Scientist: The target is ClpS from Rhizobiaceae, the adapter protein of the ATP-dependent Clp protease. The site is a mostly helical surface mixing hydrophobic and charged side chains, and the binder is a nanobody.

The target sequence is: MSDDTTTTPKTVTKPKLDRPKLYKVILLNDDYTPRDFVIMVLKIVFRMSEETGYRMMLTAHKMGSCVLLVCARDIAETKAKEATDLAKDAGFPMMLTTEPEN

The starting nanobody is: QVQLQESGGGLVQAGGSLRLSCAASGSLDGMILMGWYRQAPGKEREFVAGITRSGRTLYADSVKGRFTISRDNAKNTVYLQMNSLKPEDTAVYYCAVYQRGGGYYGPYPDSVEQYWGQGTQVTVSS

Modelled complex:
């Protein structure tokens, strides 16, 4: 992503090269989705081990949410949508969202 | 209980194709996801592809664009078309179904069940 150059005629310094922005993928807690379904989604969509999936699920339960992954925006949005849509197809309210890391 | 029968495995040269089948017997009324996992020697079993009750498909990143999952509802059968096979695809391929169990009806049911087939060997030679 380039930021800048065509809209700043009075600026004499070139901006530094920007890094790609990273996005968090966040699992939101809910009280209705079965624990083993949550773990299954984390294993399939996020390639977690069972132990990691269990701990991420418990973190979301305890804290209200859990950051699962920090990655490029398109990957974050794709994985959040894949996981949320799998839950929707199964009839569970599980939801994932994305937000910028910063 | 659901029983799963895989077929279609075998030996193929790199770049080749295979089609795996998995026929289910028993009820799939609670089906969430049906599909394929694989396990290479010395490695953990990993998800390959799955299809939901509504027909949504999911693929591991390593097989996207090369493998296609499909379903014949009349026969309770899923298929995995595997194209552009690589030696890294060598594994035992297991059919699996994940479905709602007959357990809890409260706000936190831990009542999902997973059934596995016996596996079919896929070997990709270089």
């Amino acid at each position: 992503m380039s930021d800048d150059t065509t809209t700043t005629p009075k600026t004499v310094t070139k901006p530094k090269l920007d890094r790609p922005k990273l996005y968090k993928v966040i699992l939101l807690n809910d009280d209705y989705t079965p624990r083993d379904f949550v773990i299954m989604v984390l294993k399939i969509v996020f390639r977690m081990s069972e132990e990691t999936g269990y701990r991420m699920m418990l973190t979301a339960h305890k804290m209200g949410s859990c950051v699962l992954l920090v990655c490029a925006r398109d990957i974050a949005e794709t994985k959040a949508k894949e996981a949320t849509d799998l839950a929707k197809d199964a009839g569970f309210p599980m939801m994932l969202t994305t937000e910028p890391e910063n | 209980q659901v029983q799963l029968q895989e077929s279609g495995g075998g030996l193929v040269q790199a770049g080749g194709s295979l089609r795996l089948s998995c026929a289910a017997s028993g009820s799939l009324d609670g089906m969430i996801l049906m599909g394929w996992y694989r396990q290479a020697p010395g490695k953990e079993r990993e998800f390959v592809a799955g299809i939901t009750r509504s027909g949504r498909t999911l693929y591991a990143d390593s097989v996207k664009g090369r493998f296609t999952i499909s379903r014949d509802n009349a026969k309770n059968t899923v298929y995995l078309q595997m194209n552009s096979l690589k030696p890294e695809d060598t594994a035992v391929y297991y059919c699996a179904v994940y479905q709602r169990g007959g357990g809890y009806y409260g706000p936190y049911p831990d009542s999902v069940e997973q059934y596995w087939g016996q596996g079919t060997q896929v070997t990709v030679s270089s």

Colleague: All structures and binding effects here are computed, and none is measured experimentally. Residues are numbered sequentially along each chain, without an antibody numbering scheme.

Scientist: The first variant combines Y105S, P107G and S111G in the binder's CDR3 loop. Of the old residues, only Pro107 has a steady contact, with target Tyr32. Is it predicted to bind better?

Colleague: Yes, better, so it becomes the parent sequence. Ser105 and Gly107 hold no lasting contact, while Gly111 grazes target Pro34 and Asp36. The glycines may let the loop settle more comfortably, but no single swap can take the credit.

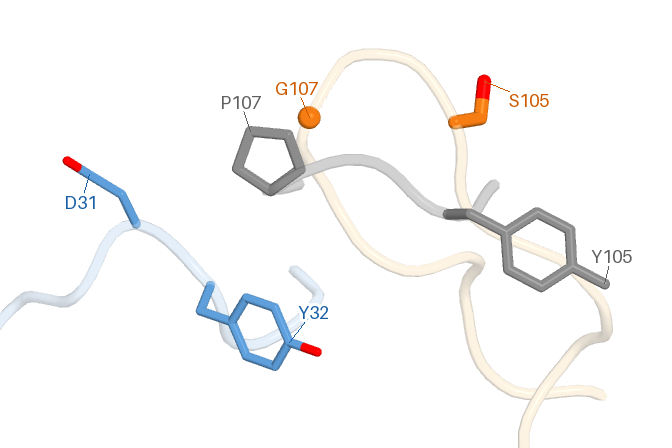
P107G and Y105S near target Asp31 and Tyr32, with old side chains gray, new ones orange and target residues blue. In every panel, a dashed line is a polar contact in that particular model; a bond that most other predictions lack is treated as absent in the text.

Scientist: In CDR2, Thr52 rests against target Asp89 and hydrogen-bonds to it. Does T52L reduce predicted affinity?

Colleague: Yes, it seems to fall sharply. Leu52 touches target Leu86 and Asp89 but has no hydroxyl for the hydrogen bond. Binder Arg56 also loses its salt bridge to Asp89, and binder Leu58 its contact with Leu86. A larger, nonpolar side chain probably disrupts this polar cluster.

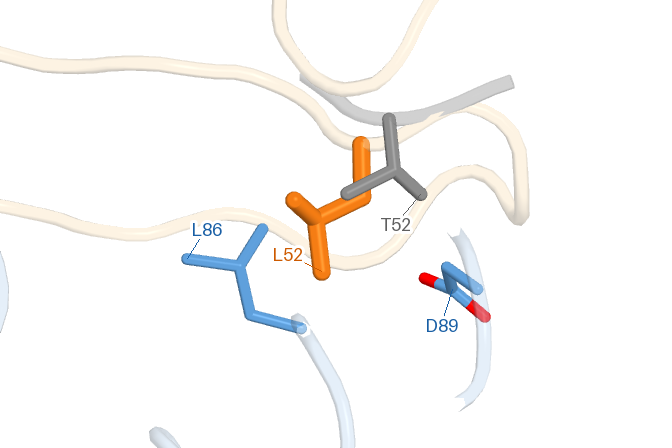
T52L beside target Leu86 and Asp89.

Scientist: Binder Ile32, in CDR1, lies against target Phe37 and Ala90. What would you anticipate from I32Y?

Colleague: Essentially no change in predicted binding. The tyrosine keeps both contacts and reaches target Phe92. However, binder Arg100 loses its hydrogen bond to Ala90 and binder Pro109 leaves Phe92, so gains and losses may cancel. The parent keeps isoleucine.

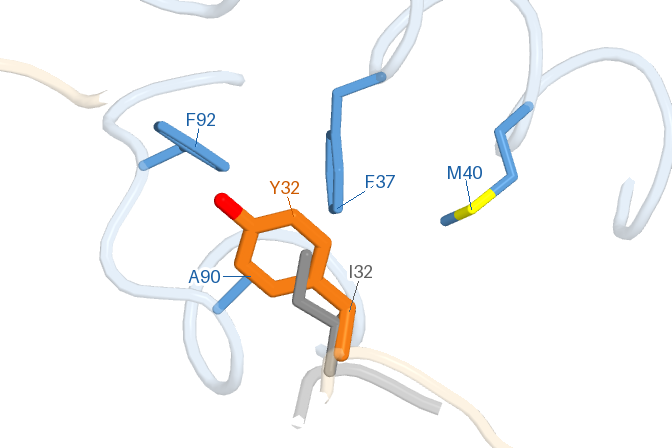
I32Y among target Phe37, Met40, Ala90 and Phe92.

Scientist: That bond from Arg100 in CDR3 goes to the backbone of target Ala90. Does the nanobody bind better with R100T?

Colleague: No, it is predicted to bind about the same, and arginine stays. Thr100 makes no persistent contact, but binder Tyr108 now meets target Phe92, which may offset the lost bond.

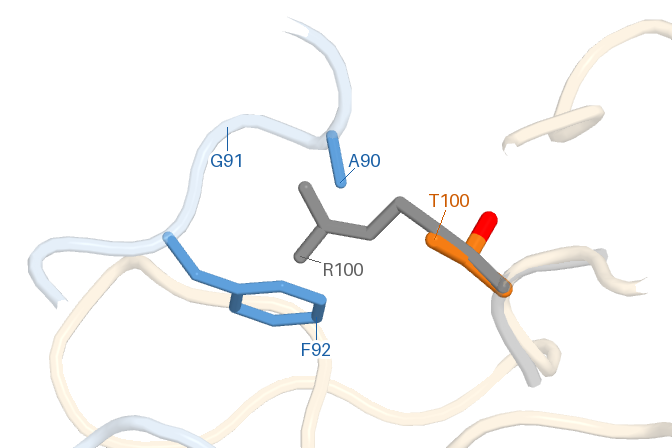
R100T near target Ala90, Gly91 and Phe92.

Scientist: Asp110 in CDR3 only brushes target Pro34. Does D110S reduce affinity?

Colleague: No, predicted affinity increases, and this becomes the parent sequence. Ser110 lightly touches target Asp36, while binder Pro109 loses its contact with target Phe92. Those contacts explain little, but removing a negative charge near Asp36 plausibly eases repulsion.

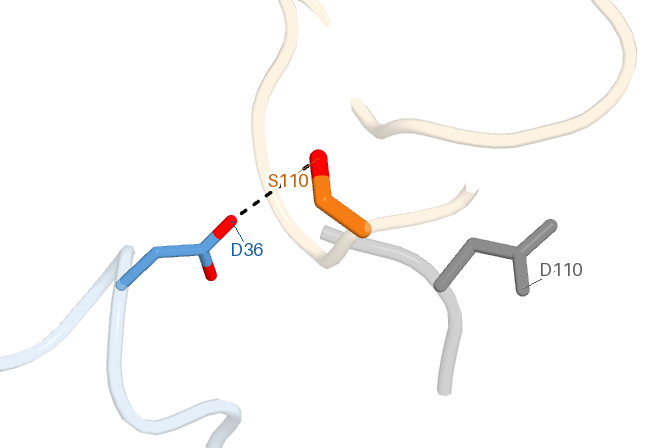
D110S near target Asp36, with the old binder laid onto the new pose.

Scientist: With Ser110 just reaching target Asp36, what would you expect from S110N?

Colleague: Essentially no change in computed binding, so serine remains. Asn110 makes the same faint contact. Two neutral, polar residues faring alike fits the idea that aspartate's charge is the drawback.

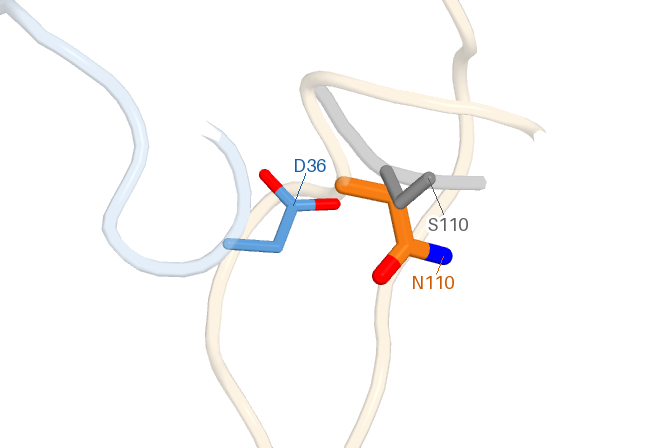
S110N beside target Asp36.

Scientist: In the current parent, Gly111 in CDR3 hydrogen-bonds through its backbone to target Asp36. Is binding better with G111Y?

Colleague: No, it is predicted to be worse. Tyr111 only skims target Pro34, and both it and binder Val112 lose their backbone bonds to Asp36. Binder Leu58 and Arg100 lose some packing too. Binder Tyr108 and Pro109 gain contacts around target Phe92, apparently too little to compensate. The ring may push the loop out of position.

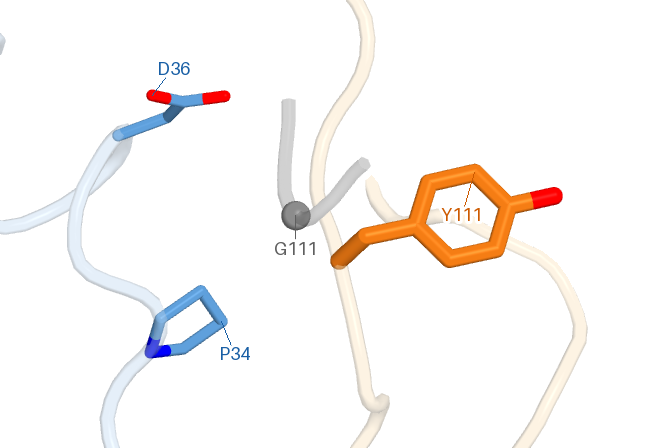
G111Y near target Pro34 and Asp36.

Scientist: Now T52L comes with Y108G and P109L. Thr52 bonds to target Asp89, while the two CDR3 residues have no stable partner. Does this reduce affinity?

Colleague: Yes, modelled affinity drops steeply. Gly108 stays out of contact, and Leu109 brushes target Pro34, Arg35 and Asp36. Leu52 again meets target Leu86 and Asp89, without the hydrogen bond or Arg56's bridge to Asp89. Given its effect alone, T52L could account for the drop.

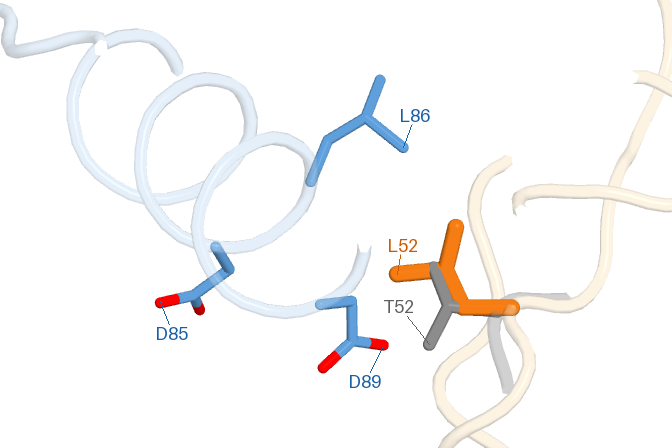
T52L with target Asp85, Leu86 and Asp89.

Scientist: Suppose T52L and P109L come with S110D instead, replacing the serine that grazes target Asp36. What would you anticipate?

Colleague: A large decline in predicted binding. The same bonds to target Asp89 disappear, Leu109 just reaches target Tyr32, and Asp110 has no steady contact. Restoring the charge may add to the harm, but T52L is again the likeliest main cause.

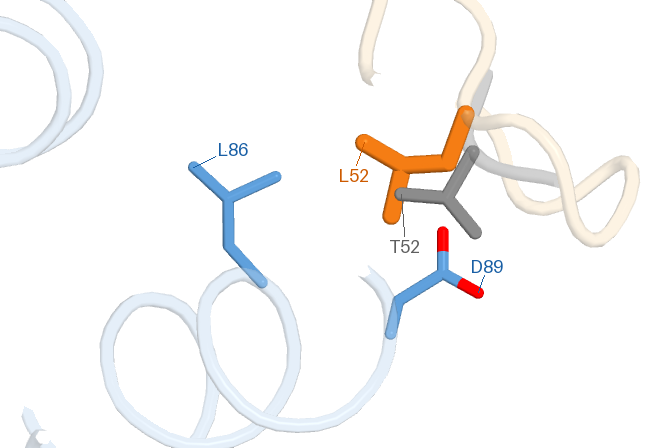
T52L next to target Leu86 and Asp89.

Scientist: Val112 in CDR3 nestles against target Asp36, Phe37 and Met40, and its backbone bonds to Asp36. Does V112E improve binding?

Colleague: No, the prediction is far worse. The pose shifts, and Glu112 lies against target Pro34 with its charge close to Asp36. Valine's contacts are gone, although binder Tyr98 gains a hold on target Phe37. Charge repulsion and lost hydrophobic packing probably both contribute.

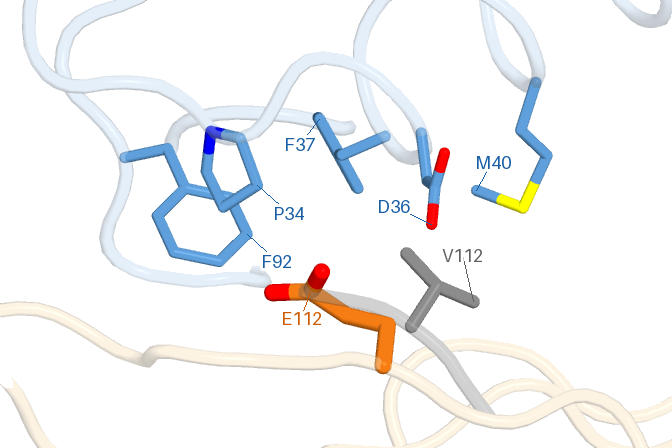
V112E among target Pro34, Asp36, Phe37 and Met40.

Scientist: Take R100S, G111L and V112I together. Arg100 now contacts target Ala90 and Phe92, and the other two bond to target Asp36. Does affinity fall?

Colleague: Yes, predicted affinity decreases. In a shifted pose, Ser100 and Leu111 have no lasting contacts, and Ile112 moves to target Pro34 and Phe92. Binder Tyr108 gains packing along target Gly91 to Pro93. The lost hydrogen bonds may outweigh that, though the swaps' effects can't be separated.

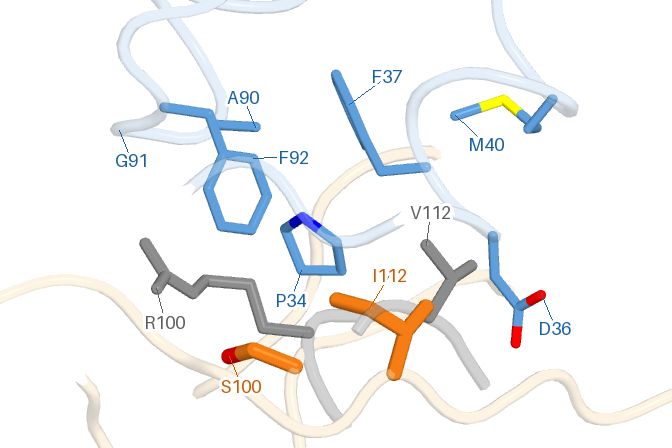
V112I and R100S with target Pro34, Asp36, Ala90 and Phe92.

Scientist: What about I32W, R56K and V112R? Ile32 and Val112 both touch target Phe37. Arg56, in CDR2, forms salt bridges with target Asp85 and Asp89, near the like charge of Lys81.

Colleague: A large predicted decline. No reliable pose emerges, so there are no new contacts to explain it. Bulkier residues at binder positions 32 and 112 might crowd the hydrophobic patch, but that is conjecture.

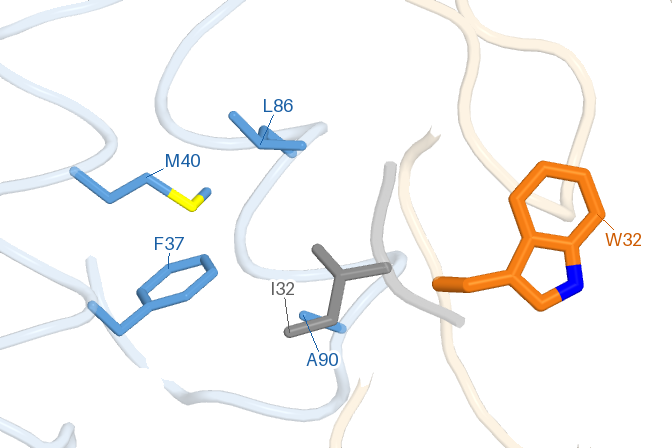
I32W near target Phe37, Met40, Leu86 and Ala90, with the variant laid onto the earlier design's pose.

Scientist: Consider R56Y, Y98M and G111K. Arg56 has those salt bridges, Tyr98 in CDR3 rests on target Met40, and Gly111 bonds to target Asp36. Is binding better?

Colleague: No, it is predicted to be about the same, and the parent stands. The pose shifts and those polar links vanish, with Tyr56 merely grazing target Glu82 and Lys111 target Pro34. Met98 contacts target Phe37 and Met40, binder Leu33 reaches Met40, and binder Tyr108 meets target Phe92 and Pro93. Added hydrophobic packing may make up the difference.

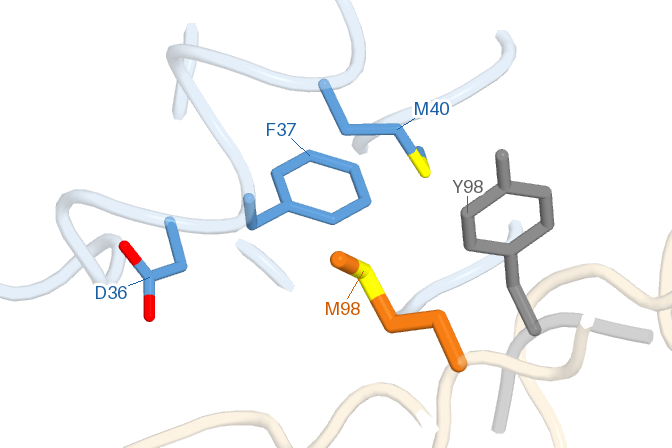
Y98M beside target Asp36, Phe37 and Met40.

Scientist: Does Y98L alone, replacing the tyrosine on target Met40, reduce affinity?

Colleague: No, computed affinity seems steady. Leu98 keeps the Met40 contact, suggesting that a hydrophobic side chain is enough here, without a ring or hydroxyl. The swap isn't carried forward.

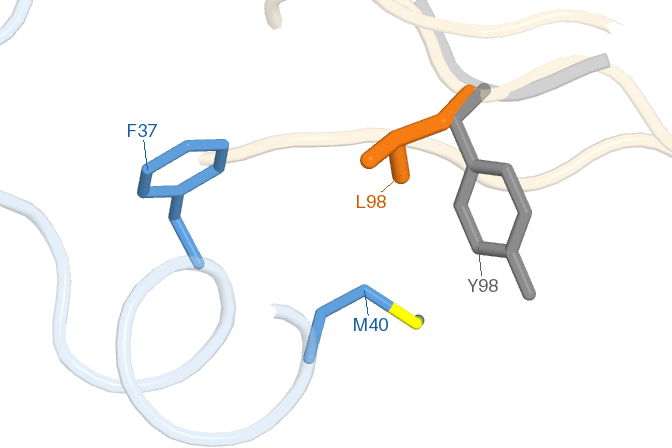
Y98L near target Phe37 and Met40.

Scientist: Ser54 in CDR2 hydrogen-bonds to target Asp89. What would you expect from S54N?

Colleague: Essentially no change in predicted binding, so the parent keeps serine. Asn54 retains the bond and also leans against Asp89. Either small hydrogen-bond donor seems to serve.

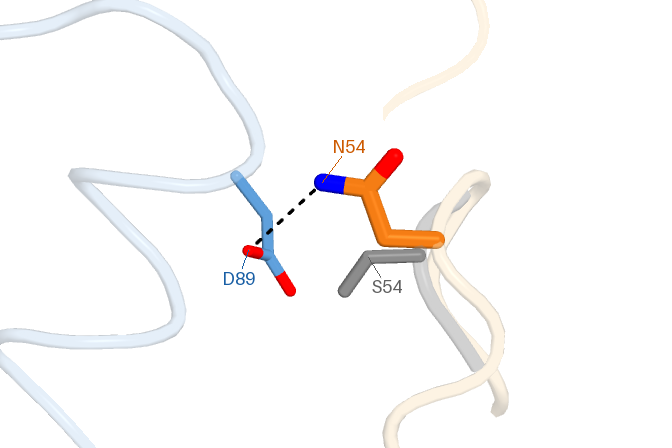
S54N beside target Asp89.

Scientist: Another variant combines I32R, R100Q and G111A. On the target, Ile32 touches Phe37 and Ala90, Arg100 touches Ala90 and Phe92, and Gly111 bonds to Asp36. Does it bind better?

Colleague: No, far worse by prediction, and its placement is too uncertain to read contacts from. Putting a charged arginine against a hydrophobic patch is a plausible cause, but no variant isolates it.

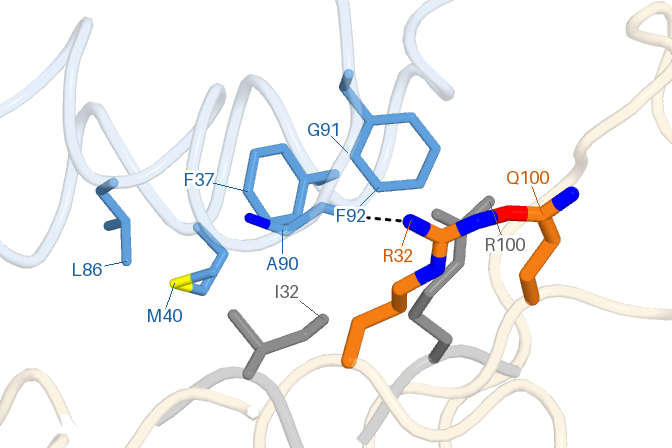
I32R and R100Q with target Phe37, Met40, Ala90 and Phe92.

Scientist: Do I32Q, T52I and Y98M together reduce affinity? They replace Ile32 on target Phe37 and Ala90, Thr52 on target Asp89, and Tyr98 on target Met40.

Colleague: Yes, predicted affinity falls greatly, and the nanobody adopts a different pose. Gln32 lies along target Ala90 to Phe92, and Met98 against target Pro34, Asp36 and Phe37. Ile52 touches target Asp89 and Ala90 without a hydrogen bond. That loss echoes T52L, although a polar residue at binder position 32 may also matter.

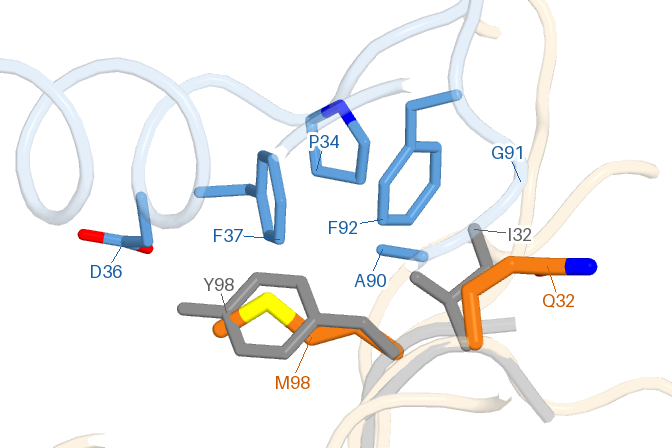
I32Q and Y98M near target Pro34, Phe37, Ala90 and Phe92, with the old binder laid onto the new pose.

Scientist: If I32P alone replaces the isoleucine against target Phe37 and Ala90, what would you anticipate?

Colleague: A large decline in modelled binding, with no dependable pose to explain it. Proline restricts the backbone and lacks an amide hydrogen, so it may distort CDR1 in a way tyrosine doesn't.

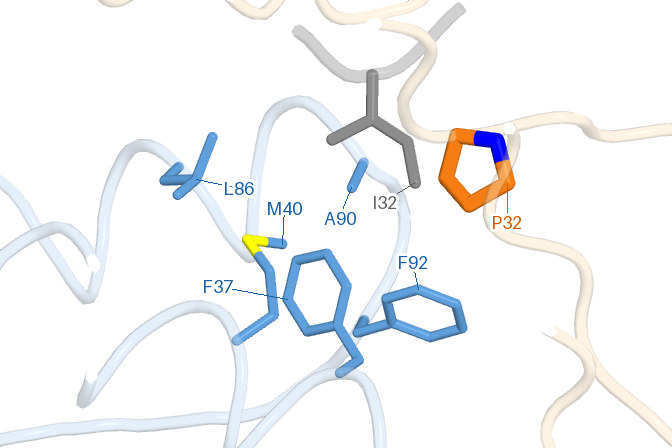
I32P among target Phe37, Met40, Leu86, Ala90 and Phe92.

Scientist: Which design comes out best overall?

Colleague: The parent sequence carrying Y105S, P107G, D110S and S111G, all in CDR3. It is predicted to bind far better than the starting nanobody, with moderate confidence in the modelled interface.

Its sequence is: QVQLQESGGGLVQAGGSLRLSCAASGSLDGMILMGWYRQAPGKEREFVAGITRSGRTLYADSVKGRFTISRDNAKNTVYLQMNSLKPEDTAVYYCAVYQRGGGYSGGYPSGVEQYWGQGTQVTVSS

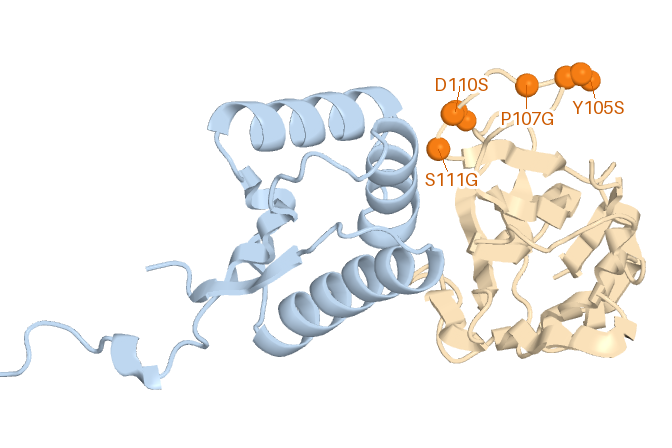
The whole final complex, with the target pale blue, the binder pale orange and side chains that differ from the start as orange spheres.

Scientist: So what does this target want from a binder?

Colleague: The predictions favor small hydrogen-bond donors facing target Asp89: threonine at binder position 52, and serine or asparagine at 54. Binder Arg56 adds salt bridges to target Asp85 and Asp89, though one variant with extra packing manages without them. Alongside, binder Leu58 rests on target Glu82 and Leu86, and framework Phe47 on target Ile44, but neither is tested by a swap.

Over target Phe37, Met40 and Ala90, they favor hydrophobic binder residues: isoleucine or tyrosine at 32, tyrosine or leucine at 98, and valine at 112. Near target Asp36, they favor a neutral, polar residue at binder position 110 and glycine at 111, with the backbones of 111 and 112 supplying hydrogen bonds. Binder Arg100 contacts the target but appears replaceable.

The swaps to avoid, on these predictions, are a nonpolar residue at 52, proline at 32, and negative charge at 110 or 112. Bulk at 111 is also risky, as it breaks even only in combination with other swaps.